The target is an MbcA/ParS/Xre antitoxin family protein from Pseudoalteromonas: MDKVRQEDLQRTAQVALKTFFNIMKAWQIEPYKQKTLLGARGAHIYEQWQQGCAGSLSEDVLIRISYVIGIYRGLGLIFNDRLQADSWINKPNEHFDGLSALEYILDDVDEGLKNVRTLIDII

The starting binder is a nanobody, numbered sequentially along its chain: EVQLVESGGGLVQAGGSLRLFCAASGFTISRHHMAWLRQAPGKRREWVALIPSSGSPHYADSVKDRFTISRDNAKNTVSLQMNSLKPEDTAIYFCARPESMKSILWGQGTQVTVSS

The two are predicted to dock like this:
Amino acid sequence: MDKVRQEDLQRTAQVALKTFFNIMKAWQIEPYKQKTLLGARGAHIYEQWQQGCAGSLSEDVLIRISYVIGIYRGLGLIFNDRLQADSWINKPNEHFDGLSALEYILDDVDEGLKNVRTLIDII
Amino acid sequence: EVQLVESGGGLVQAGGSLRLFCAASGFTISRHHMAWLRQAPGKRREWVALIPSSGSPHYADSVKDRFTISRDNAKNTVSLQMNSLKPEDTAIYFCARPESMKSILWGQGTQVTVSS
């Protein structure tokens, strides 16, 4: 892998992770659940990523982050109030049989992210 | 009373087709987003297809190009044409009217069973 491509991958990873963690703060999601959303497996991977110490991210992780960003932005378009937008992911929801969207996502992250993103795009 | 009643489910062999119907009463579907969701045994409910009050239908990736949602405003019905059915499509199918970001009206469902 040439030096330019590796630097681009590192930059992409750093921007994606920074945005993800800003959203985690806005949604008040606890670290264990953040690890599950990312698929951060292995000793200290999550802590390294939280500190910006990522080389590159796998396609799966980048896709998960992109869905999280899309959900965040979509909520901001739907709700006039940023507090309502940021609280929605944690509120019980009839679309998910009384689970919150977050609880629904955590049961099967890739499928859950797609389904929640679709709801937000359609409403 | 507002109701959604699904019909057209049944047993079909893999590769076959079924058409589901949803009759709406107590409201006019023309002004609403309408959707189909499904729930397989032991699995959570997932959305399948949506037809907006205006604009183009949207589909889950797993059914895209095989399923077609449509509405008939004159009959106040929504339908789901299901082609090239797979055993994985076996589920109870629910017609639904999303009402808000957190609430949804849905019916009793109709069983679709796809045998291999």
């Amino acid at each position: 892998m040439d030096k330019v491509r590796q630097e681009d991958l590192q930059r992409t990873a750093q921007v994606a992770l920074k945005t993800f963690f800003n959203i985690m703060k806005a949604w008040q999601i606890e670290p264990y659940k953040q690890k599950t959303l990312l698929g951060a497996r292995g000793a200290h991977i999550y802590e390294q990523w939280q500190q910006g110490c990522a080389g590159s991210l796998s396609e799966d992780v980048l896709i998960r982050i992109s869905y999280v960003i899309g959900i965040y932005r979509g909520l901001g378009l739907i709700f006039n109030d940023r507090l309502q937008a940021d609280s929605w992911i944690n509120k019980p929801n009839e679309h998910f049989d009384g689970l919150s969207a977050l609880e629904y996502i955590l049961d099967d992250v890739d499928e859950g992210l797609k389904n929640v993103r679709t709801l937000i795009d359609i409403i | 009373e507002v109701q959604l009643v699904e019909s057209g489910g049944g047993l079909v062999q893999a590769g076959g087709s079924l058409r589901l119907f949803c009759a709406a009463s107590g409201f006019t579907i023309s002004r609403h987003h309408m959707a189909w969701l499904r729930q397989a045994p032991g699995k959570r409910r997932e959305w399948v297809a949506l037809i907006p009050s205006s604009g183009s239908p949207h589909y889950a990736d797993s059914v895209k190009d095989r399923f077609t949602i449509s509405r008939d405003n004159a009959k106040n019905t929504v339908s789901l044409q299901m082609n090239s059915l797979k055993p994985e499509d076996t589920a109870i199918y629910f017609c639904a009217r999303p009402e808000s970001m957190k609430s949804i009206l849905w019916g009793q469902g109709t069983q679709v069973t796809v045998s291999s």

The target site combines helical residues, including I78, W88, N115, T118 and I122, with loop residues, including F79, K91 to H95 and the terminal I123. The binder's CDR3 lies along N93 to H95 and places M101 against I78, F79, W88 and I123, while CDR2 and the framework add flanking contacts. All structures and binding outcomes here are predictions from modeled interfaces, not measurements.

The first variant, S100L in CDR3, is a poorer predicted binder than the starting design, which is the initial baseline. The binder's S100 hydrogen bonds through its backbone to target H95. With leucine the model cannot place the binder reliably, so crowding by the larger side chain is only a possibility.

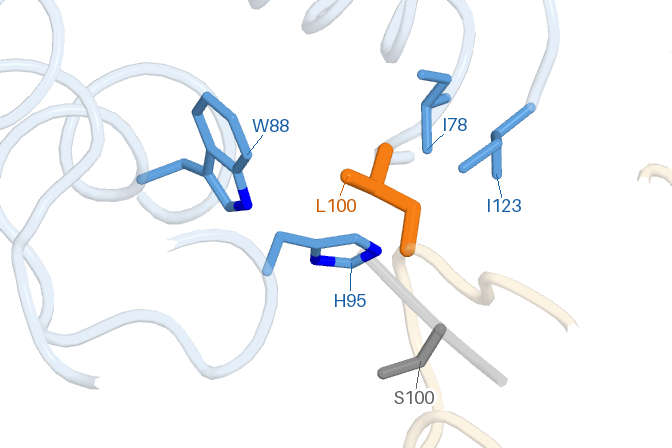
S100L is shown with target I78, W88, H95 and I123, with the old side chain gray, the new one orange and target residues blue. Each close-up shows one of several predicted models, with close polar atoms joined by dashes; the text follows the consensus of the predictions, so the two can differ.

With K102G, predicted binding is weaker. The lysine's backbone pairs with that of target E94, but the glycine variant has no dependable docked structure. Glycine could form the same bond, so the cost may lie in a more flexible loop.

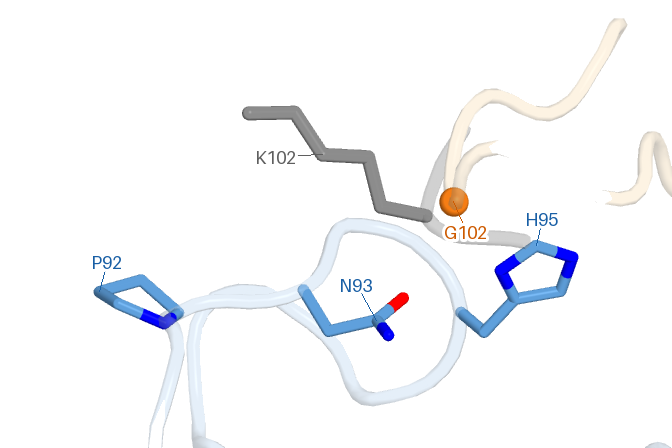
K102G is shown with target P92, N93 and H95.

K102N is more likely to bind, by the model, and becomes the baseline. Asparagine keeps the backbone bond to target E94, and binder P98 gains contact with target I123. Removing a positive charge near target K91 may help, although the contacts at position 102 do not explain the gain.

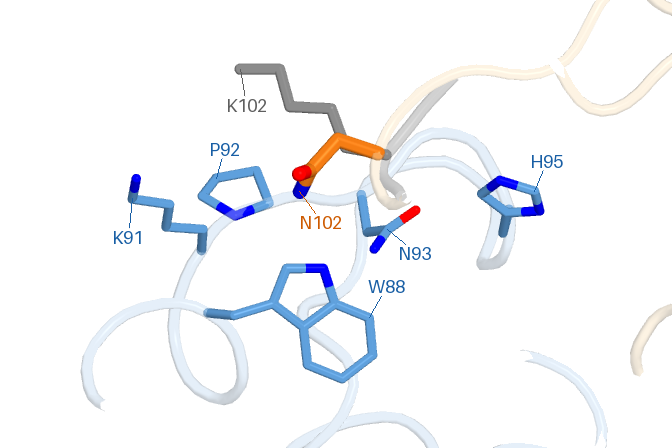
K102N is shown with target W88, K91, P92, N93 and H95.

For I104H, the predicted effect is strongly negative. The isoleucine rests against target E94 and H95 and makes a backbone hydrogen bond to E94. Histidine leaves the binding arrangement uncertain, suggesting that a polar ring replaces this aliphatic side chain poorly.

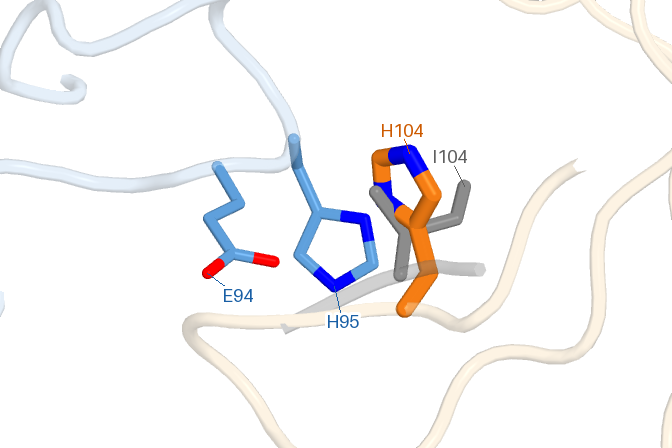
I104H is shown with target E94 and H95.

Combining S100R with N102D gives a much poorer predicted binder. The original residues make backbone bonds to target H95 and E94, respectively, whereas the variant yields no trustworthy complex. Arginine's bulk or aspartate's charge near E94 could be responsible, but the two cannot be separated.

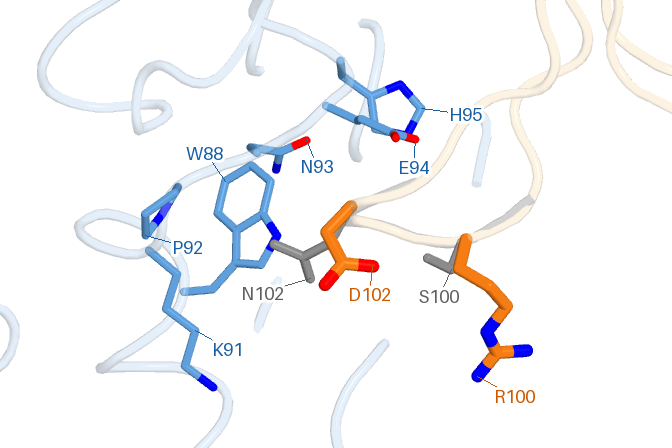
S100R and N102D are shown with target W88 and K91 to H95.

Predicted binding is stronger with I104L, which is carried forward. Leucine retains the backbone bond to target E94 and the packing against H95, though it no longer packs against E94. Binder H33 gains contact with target I122, and framework R44 trades its bond to target Y104 and salt bridge with D107 for contacts with D97. Moving the side-chain branch away from the backbone may let the binder seat differently.

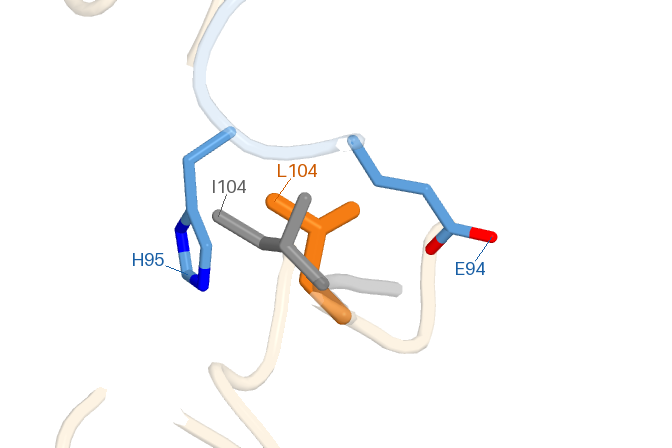
I104L is shown with target E94 and H95.

L104G makes the design far less likely to bind, by the model. The backbone bond to target E94 survives, but the packing against H95 disappears, and binder R44 moves from target D97 and L99 back toward Y104 and D107. The backbone bond alone therefore appears insufficient at this position.

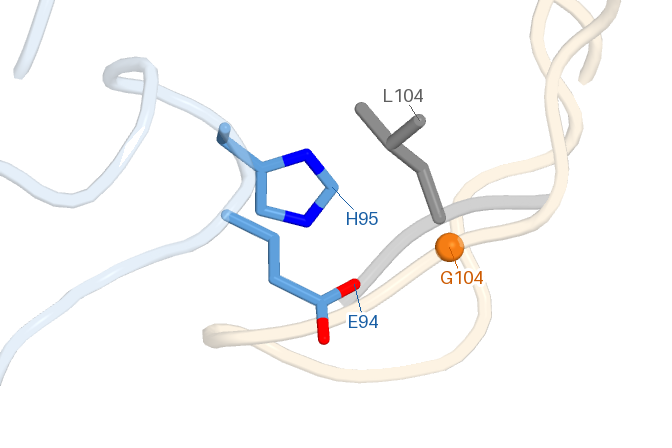
L104G is shown with target E94 and H95.

The substitution M101I has a positive predicted effect and joins the baseline. Like methionine, isoleucine contacts target I78, F79, W88, I120 and I123, and it also reaches L119. Its backbone keeps the bond to N93 but loses that to W88. Binder R45 and N102 gain hydrogen bonds to target E94 and N93, respectively, while P52 and H58 leave target I122 and W47 leaves H95. A more rigid, branched side chain plausibly suits this hydrophobic pocket.

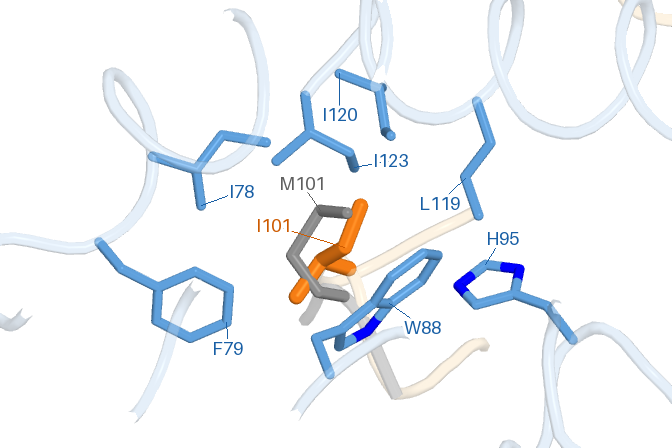
M101I is shown with target I78, F79, W88, H95, L119, I120 and I123.

Together, H33V in CDR1 and S103N leave predicted binding essentially unchanged, and neither is retained. Valine still touches target I122 but lacks histidine's hydrogen bond to its backbone. Asparagine keeps the backbone bond to target H95 and adds a bond to E94, while binder I101 loses contact with target L119 and I123. These gains and losses may cancel.

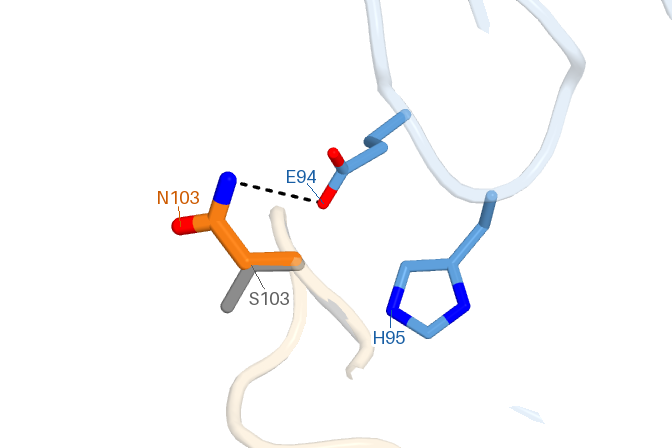
S103N is shown with target E94 and H95.

The pair S103I and L104G is much less likely to bind, by the model. In the baseline these positions hold target H95 and E94 through backbone bonds, with leucine also packed against H95. The variant has no well-defined placement. Because L104G is already very unfavorable alone, this says little about isoleucine at 103.

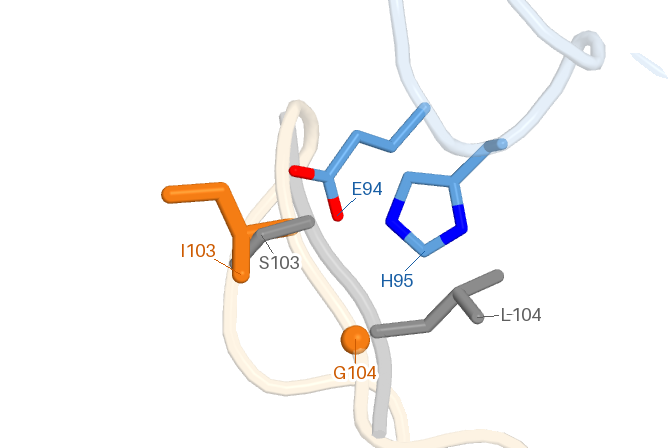
S103I and L104G are shown with target E94 and H95.

I101Q weakens predicted binding sharply. Glutamine still touches target I78, W88 and I123, keeps the backbone bond to N93 and adds a hydrogen bond to the I123 backbone, but it loses F79, L119 and I120. The new bond apparently cannot repay the lost packing and the cost of placing an amide among nonpolar residues.

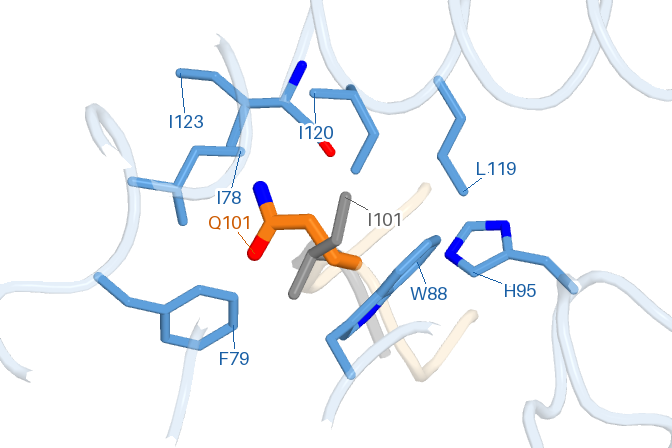
I101Q is shown with target I78, F79, W88, H95, L119, I120 and I123.

S100V produces a far poorer predicted binder. Serine's backbone bond to target H95 gives way to a complex the model cannot resolve with confidence. Since leucine is also unfavorable, position 100 may need serine's small size or its hydroxyl, though the contacts do not say which.

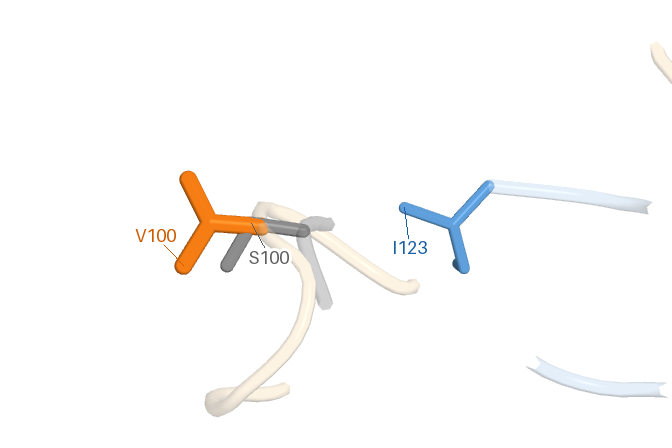
S100V is shown with target I123.

With L104R, predicted binding is much weaker. Arginine lies against target H95 and hydrogen bonds to its side chain and backbone, but leucine's backbone bond to E94 is lost. Binder R44 also leaves target D97 and L99 for a salt bridge with D107. Taken with the glycine result, this suggests that position 104 must supply both aliphatic packing and the E94 bond.

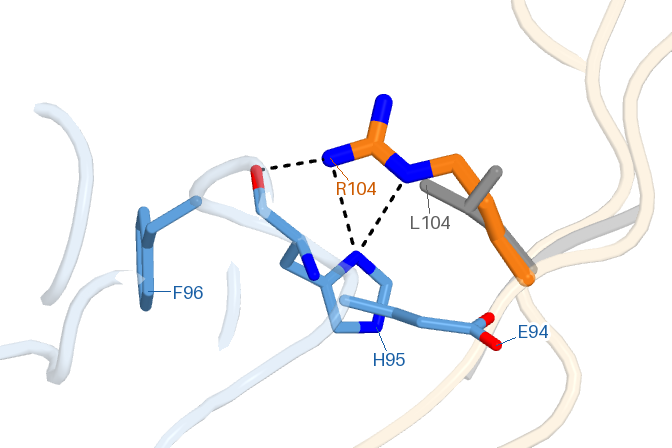
L104R is shown with target E94, H95 and F96.

The variant carrying P98I and N102Y is a better predicted binder and becomes the baseline. Proline only grazes target H95 and I122, whereas isoleucine packs against H95. Tyrosine replaces asparagine's hydrogen bonds to target W88 and N93 with packing against F79, W88 and K91, and its backbone pairs with E94. Binder I101 regains its backbone bond to W88 but loses L119, and P52 returns to target I122. Both substitutions add nonpolar contact, so either or both may account for the gain.

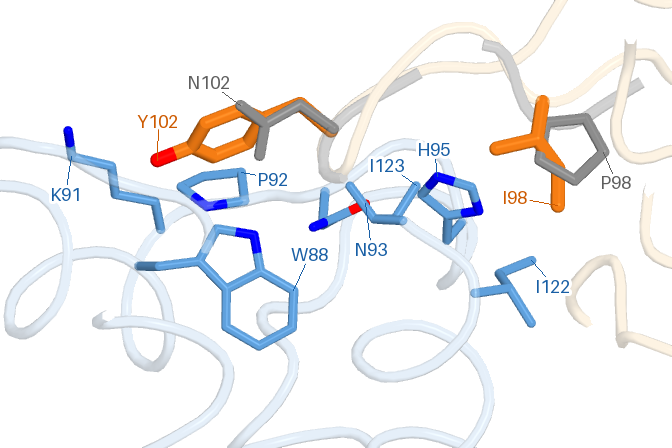
P98I and N102Y are shown with target W88, K91, P92, N93, H95, I122 and I123.

The predicted effect of Y102I is negative. Isoleucine preserves the backbone pairing with target E94 and the contact with W88, but reaches neither F79 nor K91. Hydrophobicity alone thus seems less useful here than a broad ring able to span these residues.

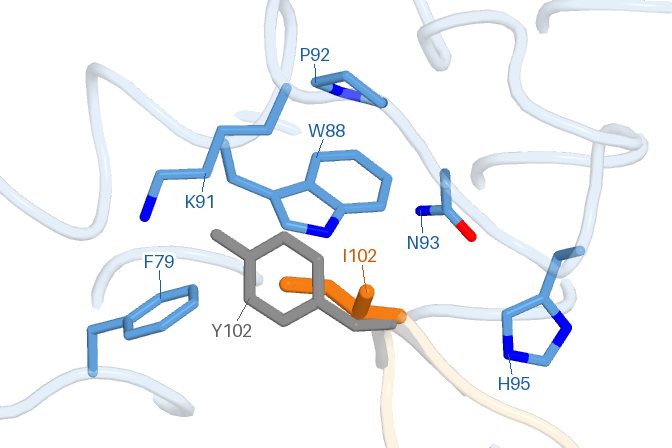
Y102I is shown with target F79, W88, K91, P92, N93 and H95.

S103P is far less likely to bind, by the model. Serine makes a backbone hydrogen bond to target H95, while the proline variant cannot be docked convincingly. Proline lacks an amide hydrogen and restricts the backbone, either of which could disturb the loop's pairing with the target.

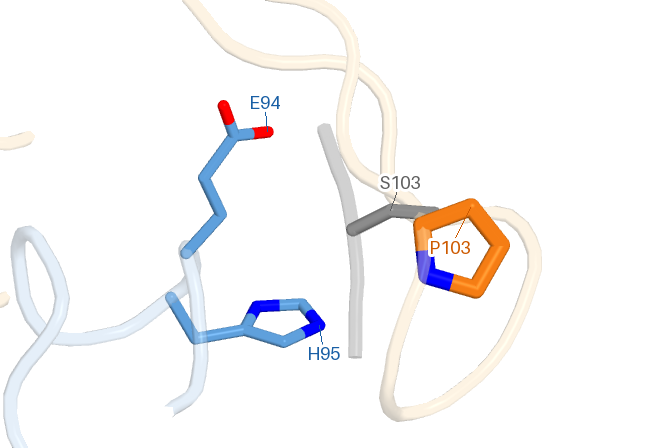
S103P is shown with target E94 and H95.

The best design overall carries P98I, M101I, K102Y and I104L relative to the start, and is a much better predicted binder with a confidently modeled interface: EVQLVESGGGLVQAGGSLRLFCAASGFTISRHHMAWLRQAPGKRREWVALIPSSGSPHYADSVKDRFTISRDNAKNTVSLQMNSLKPEDTAIYFCARIESIYSLLWGQGTQVTVSS

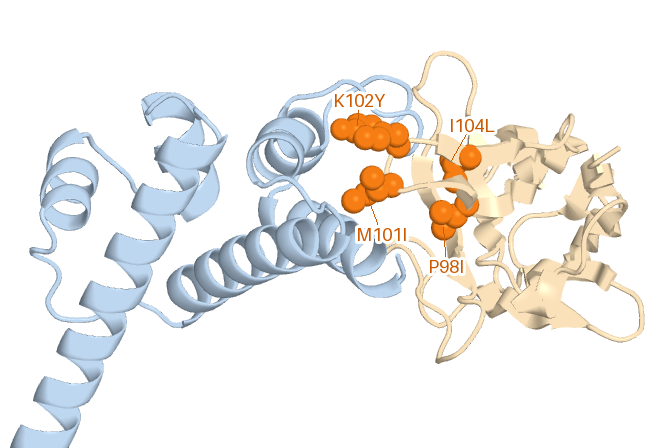
The final complex is shown with the target pale blue, the binder pale orange and the side chains that differ from the start as orange spheres.

Against this target, the predictions favor a CDR3 whose backbone, from position 100 to 104, hydrogen bonds to target W88, N93, E94 and H95. Position 101 is best served by a hydrophobic side chain, isoleucine among those tried, in the pocket formed by target I78, F79, W88, I120 and I123. Position 102 favors tyrosine across target F79, W88 and K91, and position 104 favors leucine against H95. Isoleucine at 98 also contacts H95, although its separate contribution is unknown. Positions 100 and 103 suit serine, with asparagine apparently tolerated at 103. Around this core, binder H33, L50 and P52 meet target I122, W47 and H58 meet N115 and T118, R44 and R45 engage D97, and D61 forms a salt bridge with K114 despite lying near the like-charged E111.

The predictions disfavor larger aliphatic residues at 100, glutamine at 101, glycine or isoleucine at 102, proline at 103, and glycine, histidine or arginine at 104. They also argue against adding hydrogen bonds at the expense of hydrophobic packing or the loop's backbone pairing.